The starting design was an antibody Fv modelled against a B5 domain-containing protein.

Target sequence: MHKLPSITPQKVIRILERKGFVVDRAKGSHRIYYHSKGGRRVVIPYHRKDLPKGTLMEILKQASIDKEELVKLL

Starting design: VH: QVQLVQSGAEVKKPGASVKVSCKASGYDFTKLIIHWVRQAPGQGLEWMGYIQAINGYASYHQNFKDRVTMTRDTSISTAYMELSRLRSDDTAVYYCARGYSNYEKDELSVIWGQGTTVTVSS VL: DIVMSQSPSSLSASVGDRVTITCKSSQSLYSPQVDSDFLAWYQQKPGKSPKLLIYWADDRASGVPDRFSGSGSGTDFTLTISSLQPEDFATYYCQQRDLKWTFGQGTKLEIK

In silico complex, binder last:
Amino acid sequence: MHKLPSITPQKVIRILERKGFVVDRAKGSHRIYYHSKGGRRVVIPYHRKDLPKGTLMEILKQASIDKEELVKLL
Amino acid sequence: QVQLVQSGAEVKKPGASVKVSCKASGYDFTKLIIHWVRQAPGQGLEWMGYIQAINGYASYHQNFKDRVTMTRDTSISTAYMELSRLRSDDTAVYYCARGYSNYEKDELSVIWGQGTTVTVSS
Amino acid sequence: DIVMSQSPSSLSASVGDRVTITCKSSQSLYSPQVDSDFLAWYQQKPGKSPKLLIYWADDRASGVPDRFSGSGSGTDFTLTISSLQPEDFATYYCQQRDLKWTFGQGTKLEIK
């Protein structure tokens, strides 16, 4: 079982884009992404620091990306 | 300056097809979604579907899915909506719209094209 | 599909009046992910493209006068114009604007 990496919002966004997510809009410091097929919504904070692990886990859950897939896409 | 500029008015006969263009400028066309909305004379706004510019994936409202095709050409930043087997009740103004203007500046806006009048008559 | 129902369909009012337009959705528009509702209001004048007034149910778009306000959450939403001006006579639409869009049927606001 892979340990969650320390990762910035920008790197997660690149992974989301590779997985077919497209930004639709913002709310404050957050960006809202939708998957091209089926419209799954992911909300991600946009800042320069590594994401807290709990926040990263929630983003992965929303995106339906498991830890193993995340590591492969890094 | 963000703009969506649509093709000119069209007059068509029943049974024909129409293809409306929507040229984007002032932003990265591939990053965002283009929606299509029409409005028959004296009627409300009717959503037709969207296309994701980056990958060409389109999703259509059930009322149109058998007759509408949405495409894009990323090399000229242009989205297209084609409606086939036209009927007189397809007479409307057709709009393209973009639902996000500049997320880097935390600006939220819906940018609309100027509309394209399509008249279907014998 | 989510159905958006506006009330009233038309309304006559005088300059200076307070006007209230309501919108009901067939499903909750609230998103816990953003702690906000996917609800917008538009103004449209004849021959013109729609103009965004309110998004996230109660946020005014840039350049929209503060006499326009939105309220509500879940399935019930309200647009209020606190003191009607001559330029406010138009048709108003509510919109559910998640990825797929649904518009209400519109409310025509006419001068009395």

Residues are numbered sequentially along each chain; binder residues carry the prefix VH or VL, and unprefixed residues belong to the target. The Fv sat against target strands and adjoining loops rich in basic side chains. CDR-H2 covered S36 and K37, and CDR-H3 met D24, R25 and R31. The VL loops spread across R25, K27, I32, Y34, R41 and V43.

All structures, and every gain, loss or retention of binding, were computed rather than measured. Each variant was made from the best design so far, the incumbent, and a mutation was carried forward only where stated.

## VH Y57K

Lysine replaced a CDR-H2 tyrosine that rested against S36 and K37. Once this mutation was made, the predicted interaction with the target was undermined. No reliable pose emerged, perhaps because ring packing had been traded for a positive charge beside K37.

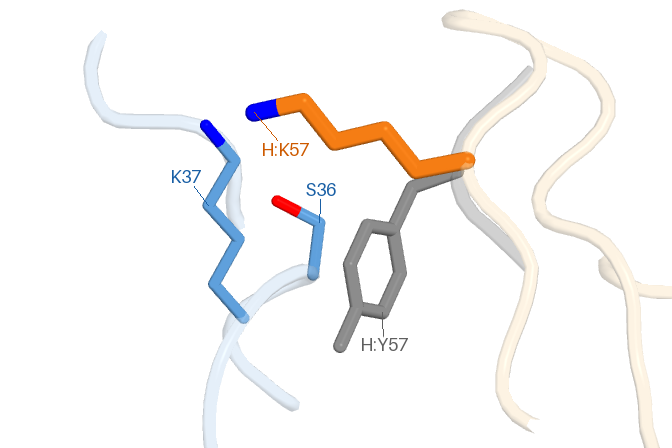
VH Y57K is laid onto the incumbent's pose near S36 and K37, with the old side chain gray, the new one orange and target residues blue. Each close-up shows one of several predicted models, with close polar atoms joined by dashes; the description keeps to bonds found in a majority of the models.

## VH Y100W

The CDR-H3 tyrosine lying against D24 and R25 became tryptophan. The complex was expected to form about as readily as the incumbent's. The larger ring held no steady target contact, suggesting that the tyrosine's packing was dispensable.

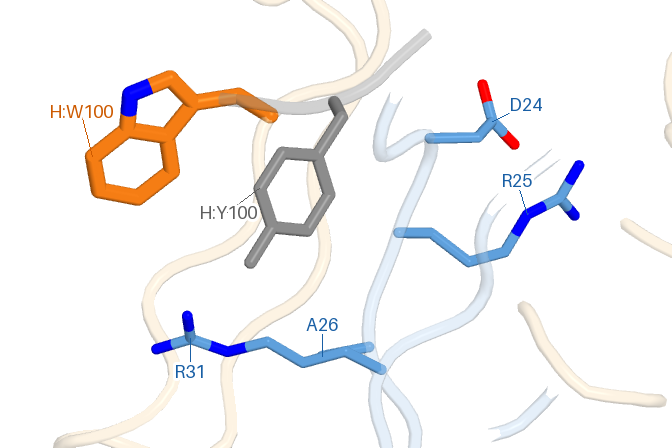
VH Y100W is shown with D24, R25, A26 and R31.

## VH G99K

A CDR-H3 glycine that only grazed D24 was changed to lysine. This yielded a binder predicted to grip the target less firmly. Its placement was uncertain; repulsion from R25 may have outweighed any attraction to D24.

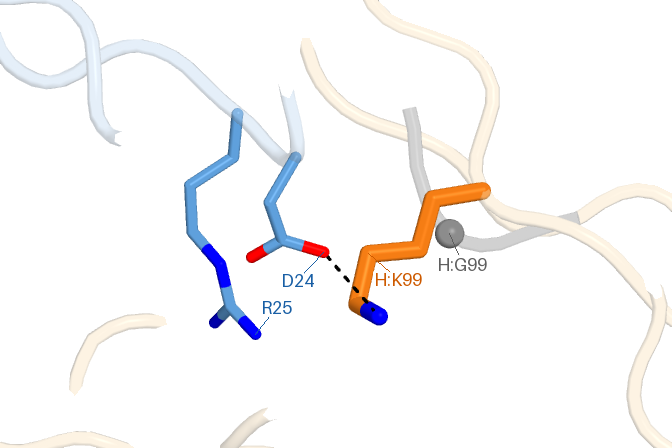
VH G99K is shown with D24 and R25.

## VL Q33T

Threonine replaced the CDR-L1 glutamine that leaned on V43. Modelled binding was impaired. The complex had no dependable geometry, but a short, branched side chain plausibly lacked the reach to touch that strand.

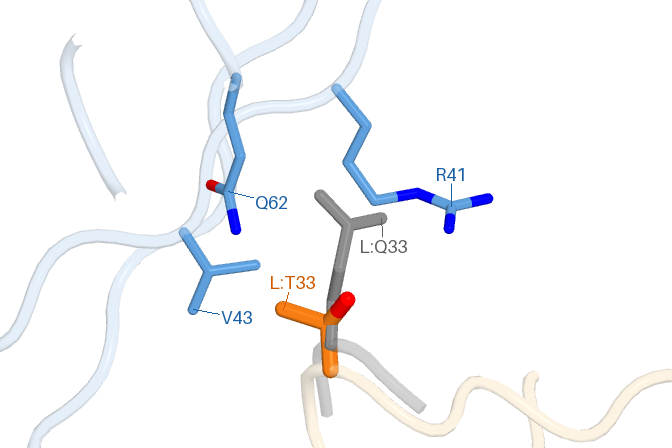
VL Q33T appears with R41, V43 and Q62.

## VH Y100F

This mutation removed the hydroxyl from the tyrosine contacting D24 and R25. With it gone, the computed interaction was roughly preserved. Phenylalanine lay against D24, R25 and A26, and its backbone hydrogen-bonded to that of D24, while VL W56 gained a hydrogen bond to the A26 backbone. The hydroxyl seemed unnecessary, and the added contacts brought no evident benefit.

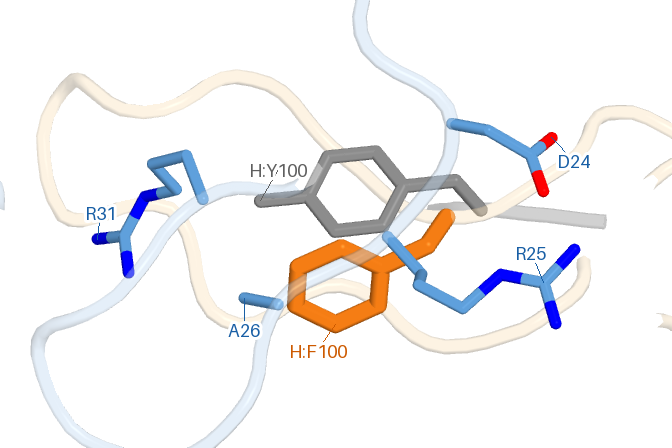
VH Y100F appears with D24, R25, A26 and R31.

## VH I33V

A CDR-H1 isoleucine in marginal contact with D24 was shortened to valine. The complex was predicted to form about as readily as before. Valine made no persistent contact, so there had probably been little to lose in this background.

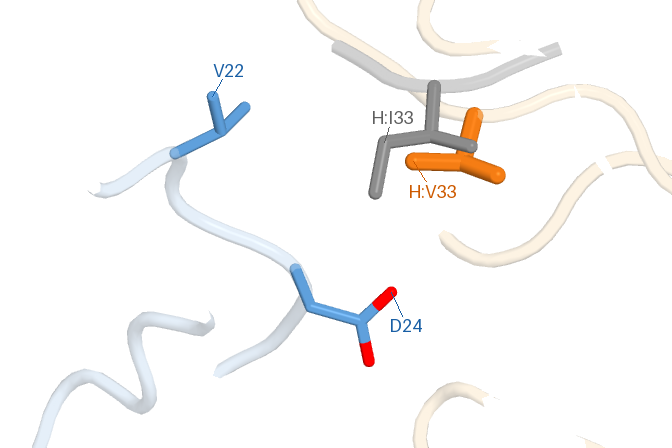
VH I33V is drawn with V22 and D24.

## VL W56I

The CDR-L2 tryptophan spanning R25, K27 and I32 became isoleucine. The resulting binder was expected to hold the target less firmly. It could not be placed with confidence, possibly because isoleucine could not cover the surface that the broad indole ring had.

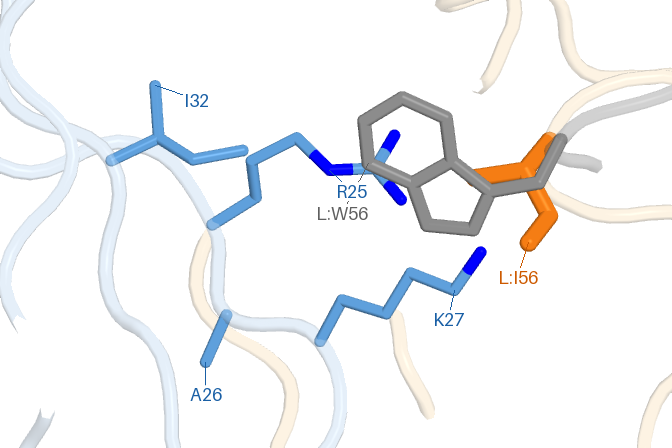
VL W56I is drawn with R25, A26, K27 and I32.

## VH G99I

Isoleucine replaced the CDR-H3 glycine that skimmed D24. Predicted binding was improved, and this variant became the incumbent. The new side chain settled against R25, VH I33 now pressed on V22 and D24, and VL L99 gained a backbone hydrogen bond to Y34. Filling space beside R25 without adding positive charge may have seated the Fv more closely.

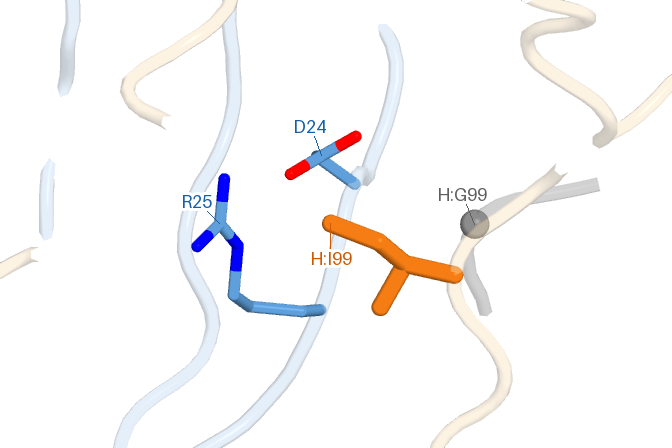
VH G99I is shown with D24 and R25.

## VL D98N

This CDR-L3 aspartate, here changed to its neutral amide, had formed a salt bridge with R41 and both touched and hydrogen-bonded to Y34. Once the mutation was made, the modelled interaction was severely undermined. No trustworthy pose remained. Because asparagine is nearly the same shape, the lost charge pairing was the likely cause.

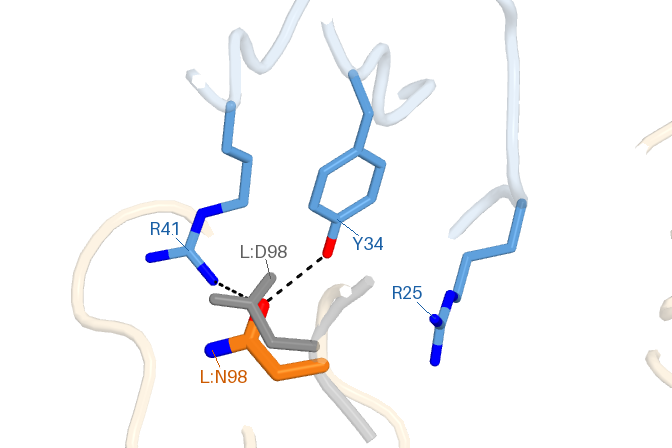
VL D98N is shown with R25, Y34 and R41.

## VL L99D

Aspartate replaced the CDR-L3 leucine that lay against Y34 and made a backbone hydrogen bond to it. The complex was expected to form far less readily. Its arrangement was unresolved, but burying a carboxylate against an aromatic ring would probably be costly.

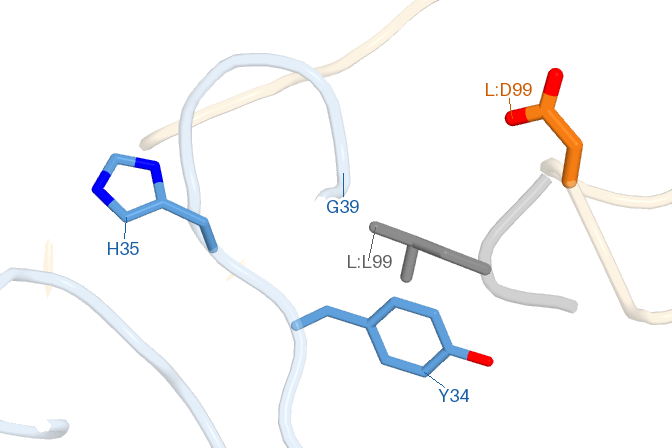
VL L99D is laid onto the incumbent's pose with Y34, H35 and G39.

## VH I99E

The CDR-H3 isoleucine resting on R25 became glutamate. This gave a binder predicted to grip about as firmly as the incumbent. Glutamate touched D24 and R25 and formed a salt bridge with the latter. Its like charge near D24, and the loss of the VL L99 backbone hydrogen bond to Y34, may have offset that gain.

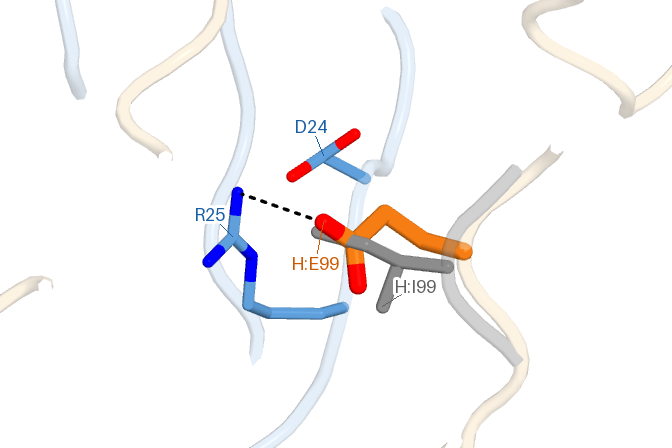
VH I99E appears with D24 and R25.

## VH S101F

Phenylalanine replaced a CDR-H3 serine that hydrogen-bonded to the A26 backbone. Computed binding was greatly impaired. No convincing pose was found; the ring could not supply the hydroxyl's bond and may also have crowded the strand.

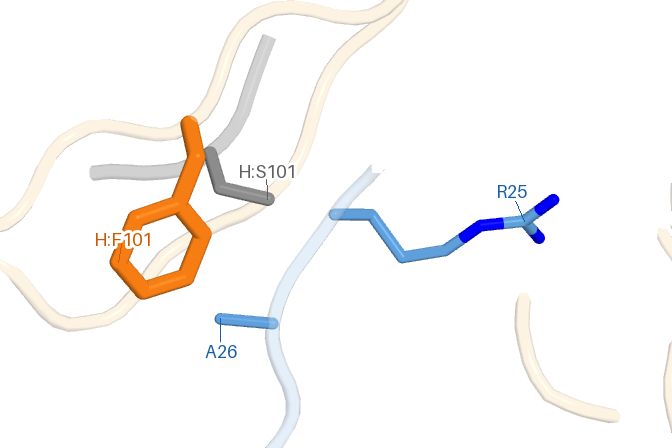
VH S101F is overlaid on the incumbent's pose with R25 and A26.

## VL S36R

The CDR-L1 serine that touched and hydrogen-bonded to K27 became arginine. After this change, the predicted interaction was sharply weakened. The binding geometry was left uncertain, plausibly because a long cation had replaced a small polar partner of the lysine.

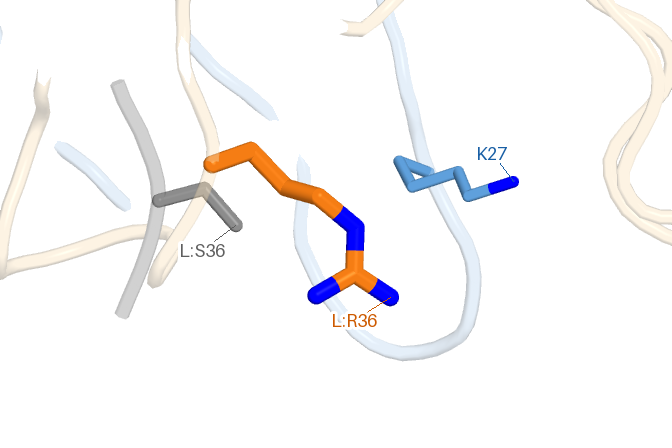
VL S36R is drawn with K27.

## VH D106S

Serine replaced the CDR-H3 aspartate that hydrogen-bonded to the backbone of loop residue G28. The complex was expected to form about as readily as the incumbent's. Serine only brushed G28, but VL S31 gained a hydrogen bond to R41, and VL Q33 bonded to both its side chain and backbone. Either these compensated or the original bond contributed little.

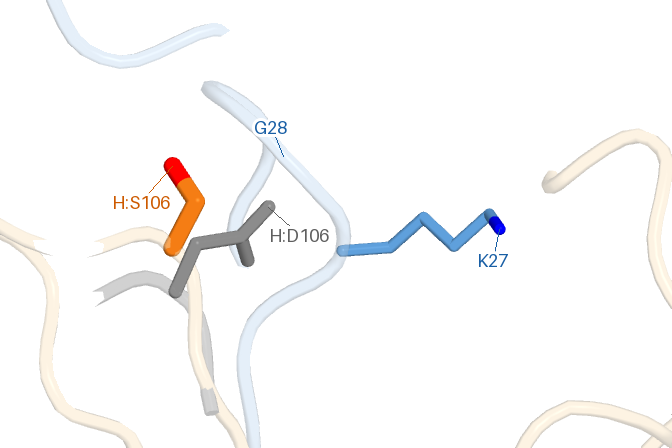
VH D106S is drawn with K27 and G28.

## VH S101P

The serine bonded to the A26 backbone was changed to proline. This yielded a binder modelled to grip less firmly. Proline lay against R25 and VL V34 reached K27, but VH N55 lost its hydrogen bond to S36, and VL S36 no longer packed against K27. The new packing apparently could not make up for these losses and the missing hydroxyl.

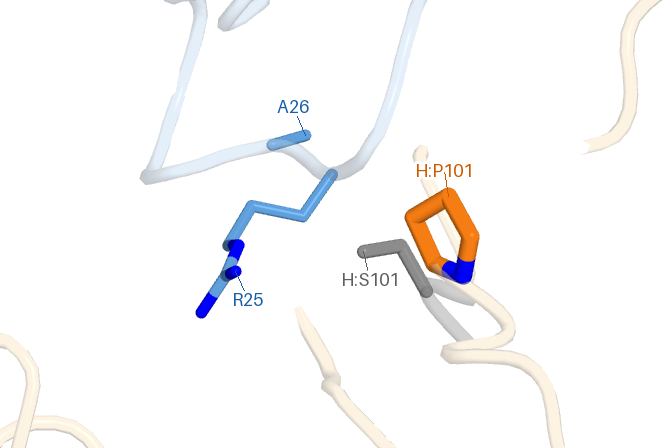
VH S101P is shown with R25 and A26.

## VH S101V

Valine replaced the same serine, the hydrogen-bond partner of A26. Predicted binding was heavily impaired, and the Fv had no reliable placement. Since compact valine and proline both suffered, as did phenylalanine, loss of the hydrogen bond seemed a better common explanation than bulk alone.

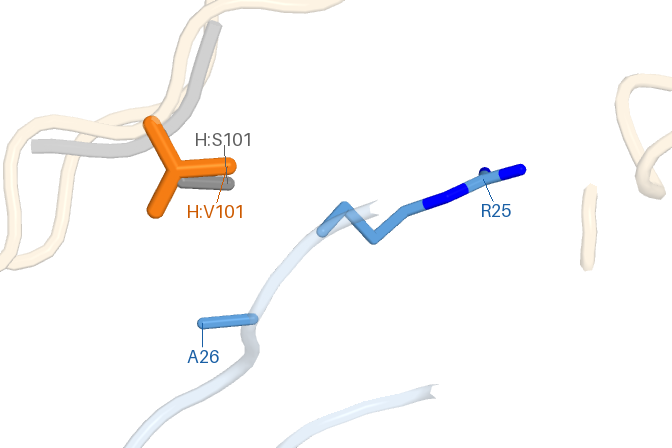
VH S101V is overlaid on the incumbent's pose with R25 and A26.

## VL R97N

Asparagine replaced a CDR-L3 arginine that made a backbone hydrogen bond to R25 while holding a like charge close to it. Once the mutation was made, the computed interaction was greatly strengthened, and the variant became the incumbent.

Asparagine kept the backbone bond and added a side-chain hydrogen bond to R25. VL S31 and VL Q33 gained hydrogen bonds to R41, although VL F38 lost contact with I32 and VL L99 lost its backbone bond to Y34. Exchanging repulsion for a neutral polar partner probably drove the gain.

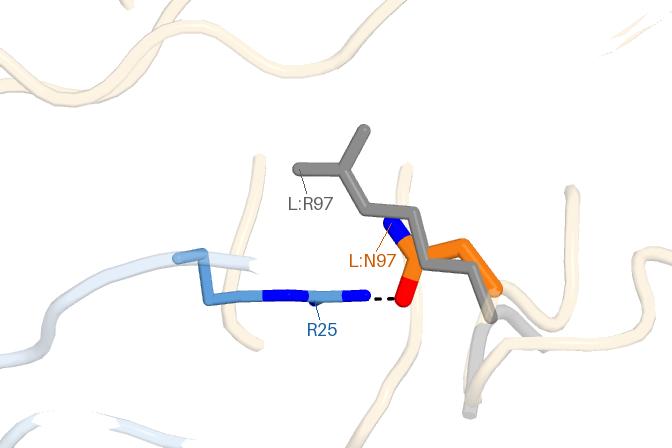
VL R97N appears with R25.

## VL S31L

The CDR-L1 serine now hydrogen-bonded to R41 became leucine. The complex was predicted to form more readily, and the mutation was kept.

Leucine nestled against I32, R41 and V43, VL V34 gained contact with K27 and H30, and VL D59 formed a salt bridge with K27. VL Q33 lost hydrogen bonds to R41 and Q62, and VH S101 lost packing against A26. Covering the nonpolar strand surface apparently outweighed these losses.

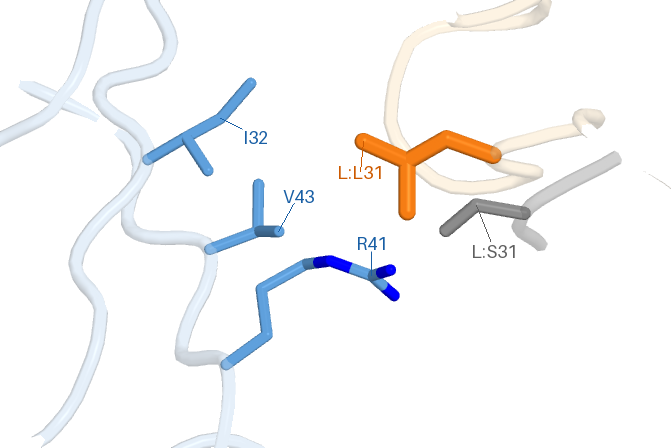
VL S31L appears with I32, R41 and V43.

## Final design and target preferences

The best design overall was VH G99I + VL R97N + VL S31L. Its predicted binding was far better than that of the start, and its interface was modelled with confidence.

Final design: VH: QVQLVQSGAEVKKPGASVKVSCKASGYDFTKLIIHWVRQAPGQGLEWMGYIQAINGYASYHQNFKDRVTMTRDTSISTAYMELSRLRSDDTAVYYCARIYSNYEKDELSVIWGQGTTVTVSS VL: DIVMSQSPSSLSASVGDRVTITCKSSQSLYLPQVDSDFLAWYQQKPGKSPKLLIYWADDRASGVPDRFSGSGSGTDFTLTISSLQPEDFATYYCQQNDLKWTFGQGTKLEIK

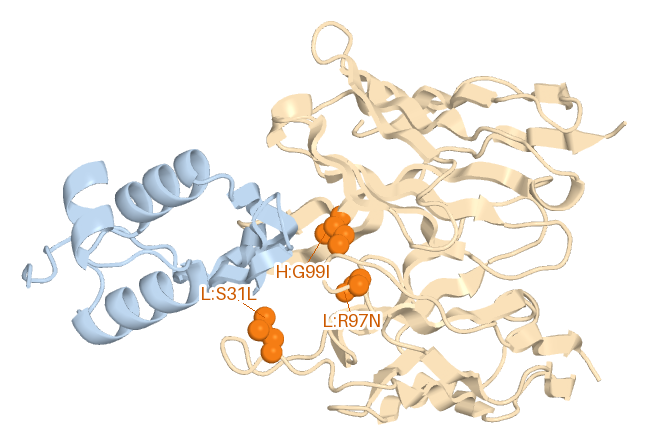
The whole final complex is shown with the target pale blue, the binder pale orange and side chains differing from the start as orange spheres.

The predictions favored a binder that surrounded R25 without bringing positive charge to it: neutral, polar VL N97, aliphatic VH I99 and the broad ring of VL W56. Glutamate served about as well as isoleucine at VH position 99. Near the other basic residues, they favored acidic VL D98 opposite R41 and small, polar VL S36 beside K27.

Nonpolar target surfaces were best met by leucines, VL L31 over I32 and V43 and VL L99 against Y34. The predictions also preferred the hydroxyl of VH S101 at the A26 backbone, the reach of VL Q33 toward V43, and the ring of VH Y57 on S36 and K37. VH Y100 tolerated other aromatics, and VH I33 and VH D106 accepted smaller residues in the backgrounds tested.

The computed outcomes argued against placing lysine or arginine near R25, K27 or K37, neutralizing VL D98, putting an acid in place of VL L99, shrinking VL W56, or exchanging VH S101 for a nonpolar residue.